# Mutations in a minibinder against N-acyl homoserine lactonase AiiA

The target is the bacterial N-acyl homoserine lactonase AiiA.

Target sequence: MAEQRIRVGEIEIVSLTDTAGPFFTYSGAYPATPRETWEPFRAQHPECFAGEDGVFTRVGCFLVRAGDRTMLVDTGIGPGPVALFGHSRGQLMDELARWGTAPEDIQLVFLTHLHPDHVGWNLTEGKPSFPNARYIASQTDWEVFHSPEVKAAMEALVPSCIERDVTPLAELGVLDLIDGETDILPGVRAFPTPGHTTGHMSLHVVSGGQQALILGDVFHHPAQVQVNEICIAFDMDPQAAIQTRRRIVEWAAAEGMPLAGCHLLPHGLGRIARRDGTVAWEVL

Starting binder sequence: MKKVSKYSKLGLRMLASYVLVMYPNFSNEELEKEMRKSLSELVKEFGFDDSFKEAVIKEALKLR

Here is the predicted structure of the unmutated complex.
């Protein structure tokens, strides 16, 4: 049975799933990747495949509990329905309730990046969905996603997503923009992981001599752990994304530490293991 | 031609990626027709010009 939570010393990381389904095709989502590249992974990771060309995709969030502090990492697709994600509706609020967490209990919301499937529950009817939280986002991603060209592109994917789910955070006075490596909580530090978006940020969690990474969109599929060159169509800078994956693989394999990936299945909790002269994603 | 922002390349890639994700089985002709339809609405809404529209179409066809 796959783990839905892990402990890092005194810090707990809980996997929450906002939505999941066969929303994309391999040919559409990974257009530069030859079809034969996927064949070894059908046996290794059957959960990622829906029929011949379907990609089974999870949109996840993570709940971080550190003493009396509670932080949410990303906010999913929102109440929906969202056409890009199979007209599904986000389950984040139900998932939080299942883990005994009310929206009012969340003191921080950390946004790894500003794509529509990470910001969807930021606001409900123009008000913060997490009324006691500070929202934290990359200064660089804020600038990128508010440029007219990128904003138009995102809003073609998910109508009004920036205007509804991102822009009001600043006007409401609940947003802190960060740049570079930043301490978020005791034992939780943000660091740049650029490529998927220009300002993409991951979290390094350290407590009691233990550590883990909460990655965001460094990986979208377990095959990318072994074949770092596989790029999703949504990568803003594919070469930077590849280099980021190489760095994370080298670091995580050397340390043997748990990783949390919001698009990885079934709950996104795993590690990078060495196997027969290569590496592989191993579900916890 | 007016100087565009440093983010025009990023926006172009994202729109091209949207078309590829939504219509993976279209021929190049079908993609081009659909892109012209969809992009005409964005041109009206955000004031992009025809050169931006043509660049998005070219980028999407190049990615296939």
């Amino acid at each position: 049975m796959a783990e839905q939570r892990i402990r890092v010393g005194e810090i707990e990381i809980v996997s929450l799933t906002d939505t999941a389904g066969p929303f994309f095709t391999y040919s559409g989502a990974y257009p530069a990747t030859p079809r034969e590249t996927w064949e070894p992974f059908r046996a290794q990771h059957p959960e990622c495949f829906a029929g011949e060309d379907g990609v089974f995709t999870r949109v996840g969030c993570f709940l971080v509990r550190a003493g009396d502090r509670t932080m949410l990492v990303d906010t999913g697709i929102g109440p929906g329905p969202v056409a890009l994600f199979g007209h599904s509706r986000g389950q984040l609020m139900d998932e939080l309730a299942r883990w005994g967490t009310a929206p009012e209990d969340i003191q921080l919301v950390f946004l790894t990046h500003l794509h529509p499937d990470h910001v969807g529950w930021n606001l409900t009817e123009g008000k913060p969905s997490f009324p006691n939280a500070r929202y934290i986002a990359s200064q660089t991603d804020w600038e990128v996603f508010h440029s007219p060209e990128v904003k138009a592109a995102m809003e073609a994917l998910v109508p009004s997503c920036i205007e509804r789910d991102v822009t009001p955070l600043a006007e409401l006075g609940v947003l802190d923009l960060i740049d570079g490596e930043t301490d978020i909580l005791p034992g939780v530090r943000a660091f740049p992981t650029p490529g998927h978006t220009t300002g993409h940020m991951s979290l390094h969690v350290v407590s009691g001599g233990q550590q883990a990474l909460i990655l965001g969109d460094v990986f979208h599929h377990p095959a990318q752990v072994q074949v770092n060159e596989i790029c999703i169509a949504f990568d803003m800078d594919p070469q930077a994304a590849i280099q980021t994956r190489r760095r994370i693989v080298e670091w995580a394999a050397a340390e043997g530490m748990p990783l949390a990936g919001c698009h990885l299945l079934p709950h996104g909790l795993g590690r990078i293991a060495r196997r027969d002269g290569t590496v592989a994603w191993e579900v916890l | 031609m007016k100087k565009v922002s440093k983010y025009s390349k990023l926006g172009l890639r994202m729109l091209a990626s949207y078309v590829l994700v939504m219509y993976p089985n279209f021929s190049n002709e079908e993609l081009e027709k659909e892109m012209r339809k969809s992009l005409s609405e964005l041109v009206k809404e955000f004031g992009f010009d025809d050169s931006f529209k043509e660049a998005v179409i070219k980028e999407a066809l190049k990615l296939r």

All structures and binding effects described here are predicted by computation; none is measured in a laboratory.

## Round 1: leucine 20 to phenylalanine

Predicted affinity decreases on mutating the binder's leucine 20 to phenylalanine. Leu20, in helix 1, rests against target Pro31. The variant cannot be placed reliably, so a poor fit of the larger ring is only a possibility. The starting sequence remains the working design.

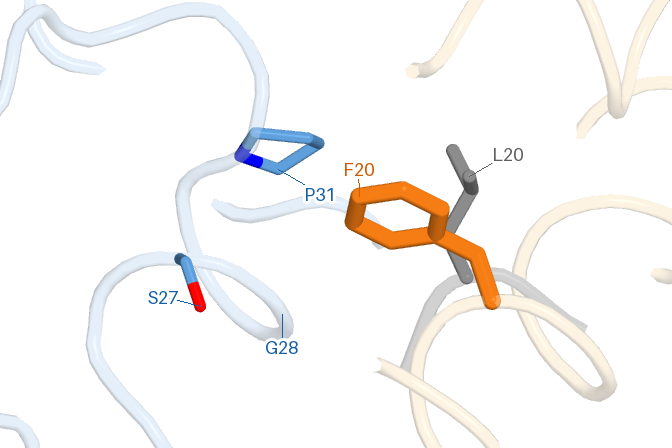
Leucine 20 to phenylalanine near target Ser27, Gly28 and Pro31, with the old side chain gray, the new one orange and target residues blue. Only one of the repeated predictions is pictured each time, with dashes for its possible hydrogen bonds; the discussion ignores those that don't recur across predictions.

## Round 2: arginine 13 to glutamine

Changing arginine 13 to glutamine leaves predicted affinity essentially unchanged. Arg13, in helix 1, lies against target Pro238, while the glutamine's contacts are uncertain. The positive charge seems to matter little, and the working design keeps arginine.

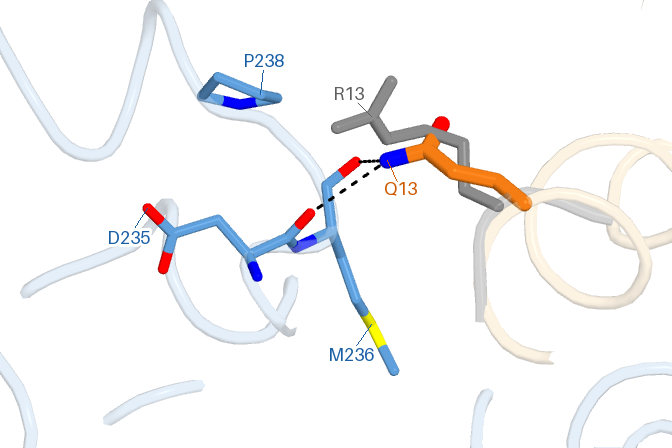
Arginine 13 to glutamine beside target Asp235, Met236 and Pro238.

## Round 3: proline 24 to leucine

The mutation of proline 24 to leucine is inferior by the score. Binder Pro24 sits in a loop and only grazes target Thr25, Ser27 and Gly28. These light contacts do not explain the loss, and the variant has no dependable model.

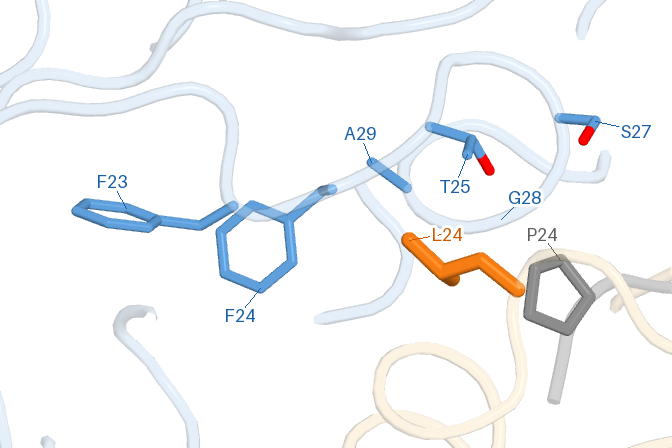
Proline 24 to leucine near target Thr25, Ser27 and Gly28.

## Round 4: leucine 42 to phenylalanine

Mutating leucine 42 to phenylalanine increases predicted affinity. From helix 2, Leu42 scarcely reaches target Ala152, whereas Phe42 packs against both Ala152 and Glu149. Elsewhere, binder Tyr7 gains contact with target Glu149 and binder Leu10 with target Val150, while binder Phe48 loses Glu149. The larger ring plausibly spans a gap to the target helix. Phe42 enters the working design.

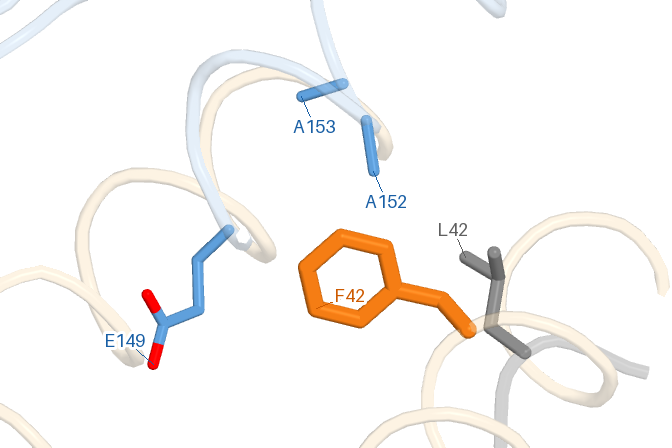
Leucine 42 to phenylalanine beside target Glu149, Ala152 and Ala153, with the old binder superimposed on the new pose.

## Round 5: tyrosine 7 to lysine

Predicted affinity decreases with tyrosine 7 to lysine. In helix 1, Tyr7 lies across target Val144, Ser147 and Glu149. Lys7 retains only Ser147, and binder Ser5 loses its hydrogen bond to target Glu149. A positive charge near that glutamate apparently cannot replace the ring's packing, and Tyr7 stays.

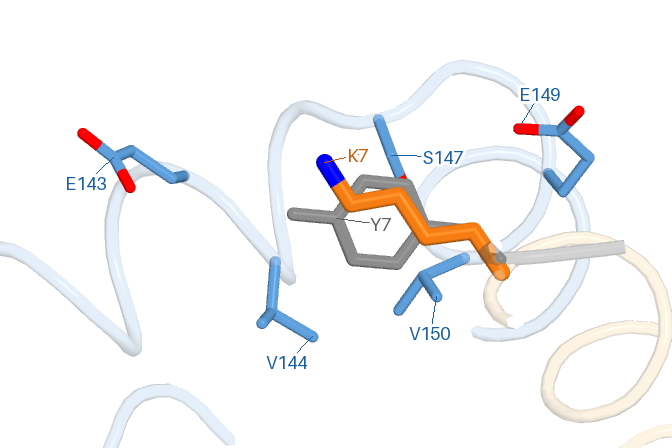
Tyrosine 7 to lysine among target Val144, Ser147, Glu149 and Val150.

## Round 6: phenylalanine 42 to arginine

The variant carrying phenylalanine 42 to arginine is inferior to the working design by the score. Arg42 touches target Ala156 instead of Glu149 and Ala152. Binder Phe48 picks up those two residues, but binder Tyr7 loses target Glu149, binder Phe46 loses target Pro148, and a backbone hydrogen bond between binder Leu63 and target Ala32 disappears. The flexible, charged chain probably seats helix 2 less well than the ring.

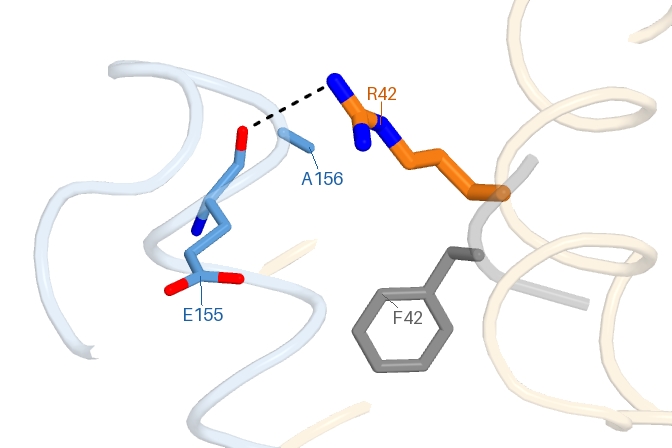
Phenylalanine 42 to arginine near target Glu155 and Ala156, with the old binder overlaid on the new pose.

## Round 7: tyrosine 7 to arginine

Changing tyrosine 7 to arginine sharply decreases predicted affinity. The tyrosine's contacts with target Val144, Ser147 and Glu149 have no reliably modelled replacement. As with lysine, a long cationic side chain seems a poor substitute for an aromatic face.

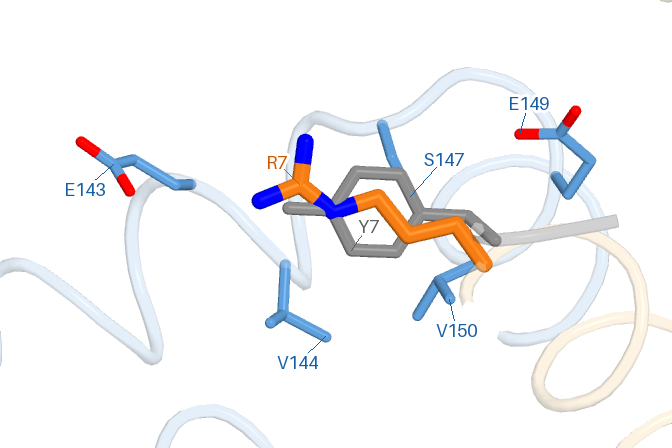
Tyrosine 7 to arginine beside target Glu143, Val144, Ser147 and Glu149.

## Round 8: proline 24 to tyrosine

Proline 24 to tyrosine is far inferior by the score. In the working design, binder Pro24 now rests on target Thr25 and Ser27; the variant's placement is uncertain. Since leucine also fares worse, the loop may depend on proline's compact shape or restricted backbone.

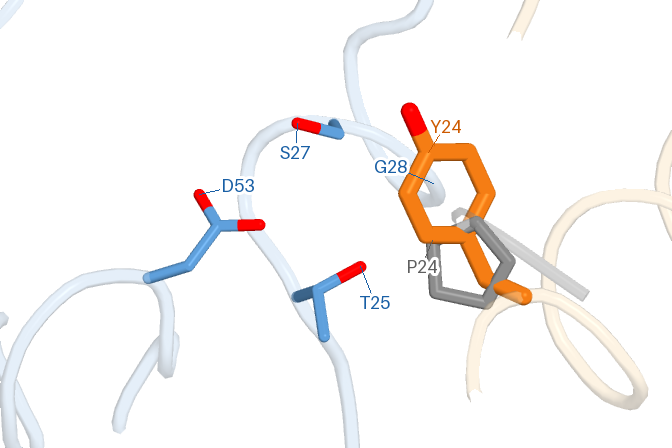
Proline 24 to tyrosine near target Thr25, Ser27, Gly28 and Asp53.

## Round 9: tyrosine 7 to isoleucine

With tyrosine 7 to isoleucine, predicted affinity decreases greatly. No trustworthy pose emerges, but the result suggests that hydrophobicity alone is insufficient. The flat phenol ring may cover target Val144, Ser147 and Glu149 in a way that neither branched nor charged chains can.

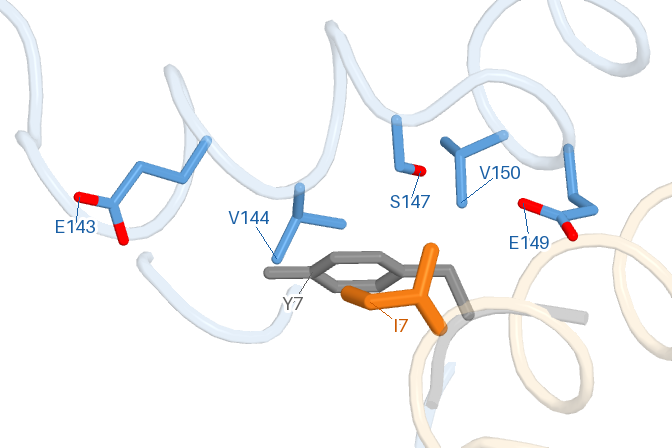
Tyrosine 7 to isoleucine among target Val144, Ser147, Glu149 and Val150.

## Round 10: phenylalanine 46 to tryptophan

Mutating phenylalanine 46 to tryptophan gives a design that is inferior by the score. Phe46, in helix 2, contacts target Pro148, Glu149 and Ala152, whereas Trp46 keeps only Ala152. Binder Leu63 also loses its backbone hydrogen bond to target Ala32. The bulkier indole appears to match this surface less closely, and Phe46 is retained.

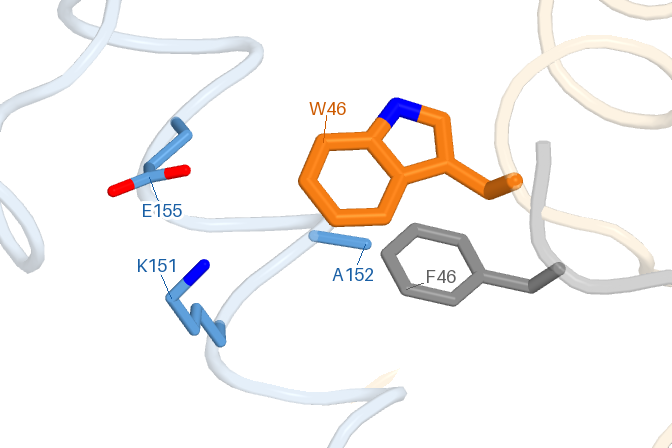
Phenylalanine 46 to tryptophan near target Lys151, Ala152 and Glu155, with the old binder superimposed on the new pose.

## Round 11: phenylalanine 42 to asparagine

Phenylalanine 42 to asparagine decreases predicted affinity. The new contacts cannot be assigned with confidence, but a short polar amide probably offers target Glu149 and Ala152 less packing surface. Phenylalanine remains preferred over leucine, arginine and asparagine.

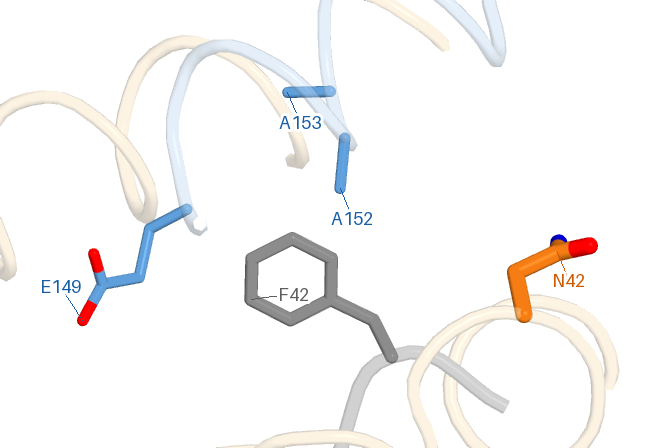
Phenylalanine 42 to asparagine beside target Glu149, Ala152 and Ala153, with the variant overlaid on the earlier design's pose.

## Round 12: glycine 11 to serine

The mutation of glycine 11 to serine is far inferior by the score. Gly11, in helix 1, lightly brushes target Glu149, Val150 and Ala153. Although the variant's structure is uncertain, the helices may approach too closely here to admit even a small side chain.

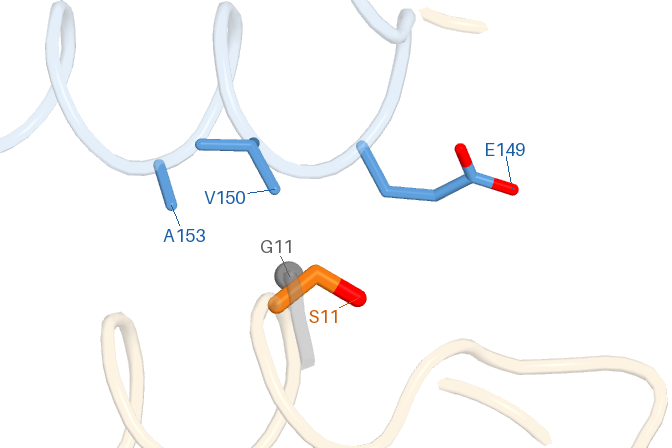
Glycine 11 to serine facing target Glu149, Val150 and Ala153.

## Round 13: tyrosine 18 to lysine

Changing tyrosine 18 to lysine greatly increases predicted affinity. Tyr18, in helix 1, lies against target Leu157. Lys18 keeps that contact, packs against target Ala156 and donates a hydrogen bond to its backbone. Lysine likely suits this site because its methylene groups cover nonpolar side chains while its amine reaches a carbonyl oxygen.

Binder Tyr7 also gains contact with target Val150, and binder Ser17 with target Phe234. The hydrogen bonds from binder Ser5 to target Glu149 and from binder Leu63 to target Ala32 are lost, suggesting that neither is essential. Lys18 joins Phe42 in the working design.

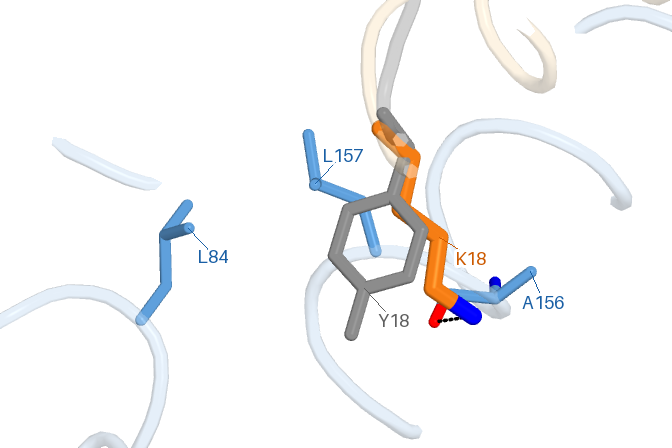
Tyrosine 18 to lysine near target Leu84, Ala156 and Leu157.

## Round 14: methionine 14 to isoleucine

Methionine 14 to isoleucine is superior by the score. Met14, in helix 1, contacts target Met154 and Phe234; Ile14 keeps Met154 and exchanges Phe234 for Ala153. That exchange alone does not explain the gain, though the less flexible, branched side chain may fit the target helix more snugly. Ile14 is carried forward.

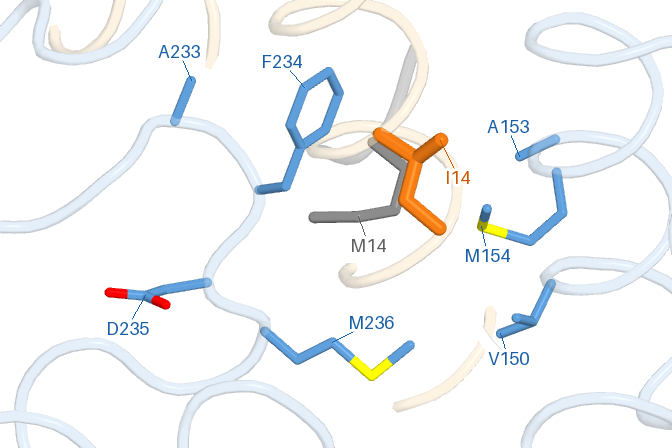
Methionine 14 to isoleucine among target Ala153, Met154, Phe234 and Met236.

## Round 15: serine 17 to alanine

Predicted affinity decreases on mutating serine 17 to alanine. At this helix 1 position, both residues touch target Ala233 and Phe234, but only serine forms a hydrogen bond to the Ala233 backbone. The missing hydroxyl is the likely cause, and Ser17 stays.

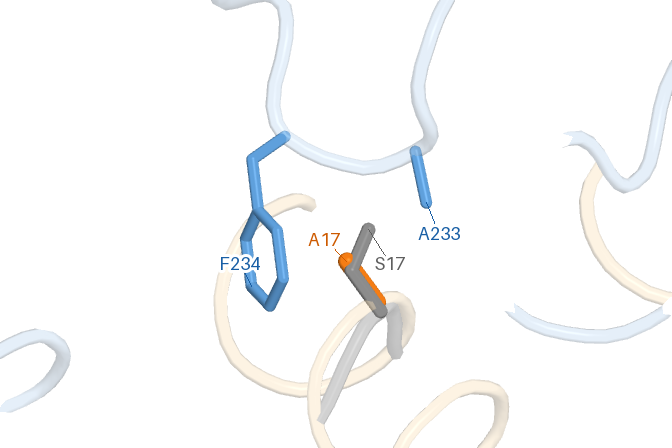
Serine 17 to alanine beside target Ala233 and Phe234.

## Round 16: leucine 10 to methionine

The variant with leucine 10 to methionine is far inferior by the score. Leu10, in helix 1, bridges target Val150 and Met236, while Met10 contacts only Val150. Leucine's forked end may be what lets it engage both at once.

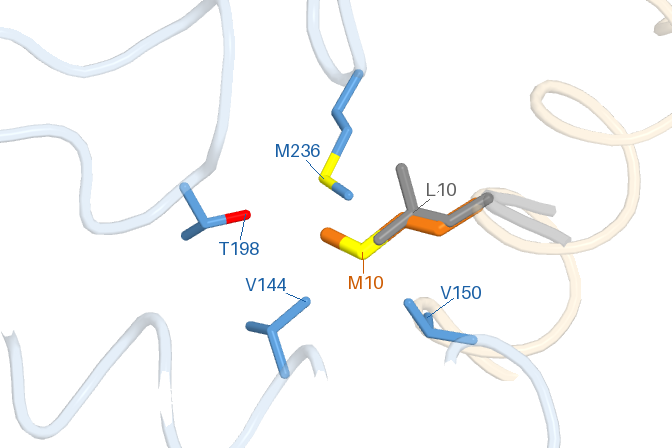
Leucine 10 to methionine among target Val144, Val150, Thr198 and Met236.

## Round 17: leucine 10 to asparagine

Leucine 10 to asparagine brings a large decrease in predicted affinity, and the variant cannot be positioned reliably. Asparagine roughly resembles leucine in shape, but its amide probably suits target Val150 and Met236 poorly. Together with the methionine result, this suggests that both shape and hydrophobicity matter. Leu10 is retained.

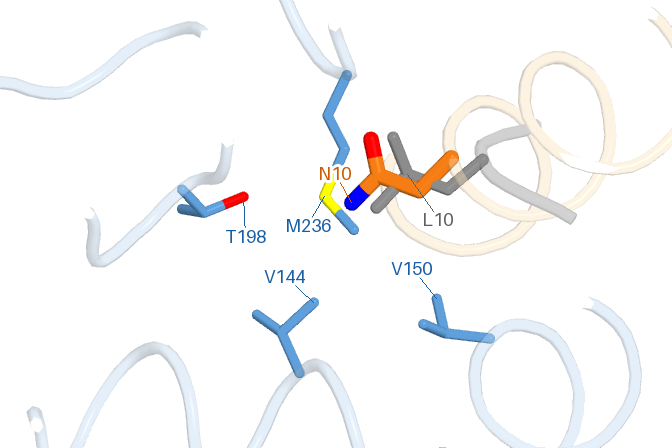
Leucine 10 to asparagine among target Val144, Val150, Thr198 and Met236.

## The resulting design and the target's preferences

The best design overall combines leucine 42 to phenylalanine, tyrosine 18 to lysine and methionine 14 to isoleucine. It is far superior to the starting design by the score, and its interface is predicted with confidence.

Final binder sequence: MKKVSKYSKLGLRILASKVLVMYPNFSNEELEKEMRKSLSEFVKEFGFDDSFKEAVIKEALKLR

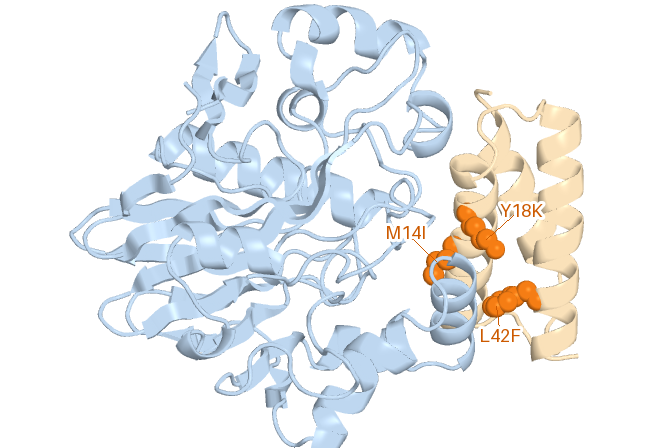
The whole final complex, with the target pale blue, the binder pale orange and side chains that differ from the start as orange spheres.

The predictions favor a binder whose first helix engages both the target surface from Val144 to Leu157 and the target loop carrying Ala233, Phe234 and Met236. Along that binder helix, they favor an aromatic tyrosine at 7, a bridging leucine at 10, glycine at the close approach at 11 and a branched isoleucine at 14. Positions 17 and 18 do best with side chains that donate hydrogen bonds to the target backbone: serine to Ala233 and lysine to Ala156. In helix 2, phenylalanines at 42 and 46 are preferred against the target patch of Pro148, Glu149 and Ala152.

Binder Ser8, Leu15, Val21, Leu63 and Arg64 also contact the target in the final model, but their preferences are untested. Position 13 tolerates glutamine.

The predictions disfavor cationic or aliphatic replacements at 7, methionine or asparagine at 10, even a small serine at 11, loss of the hydroxyl at 17 and polar residues at 42. They also argue against adding bulk indiscriminately: the larger side chain helps at 42, but those tried in place of binder Leu20, Pro24 and Phe46 all decrease predicted affinity.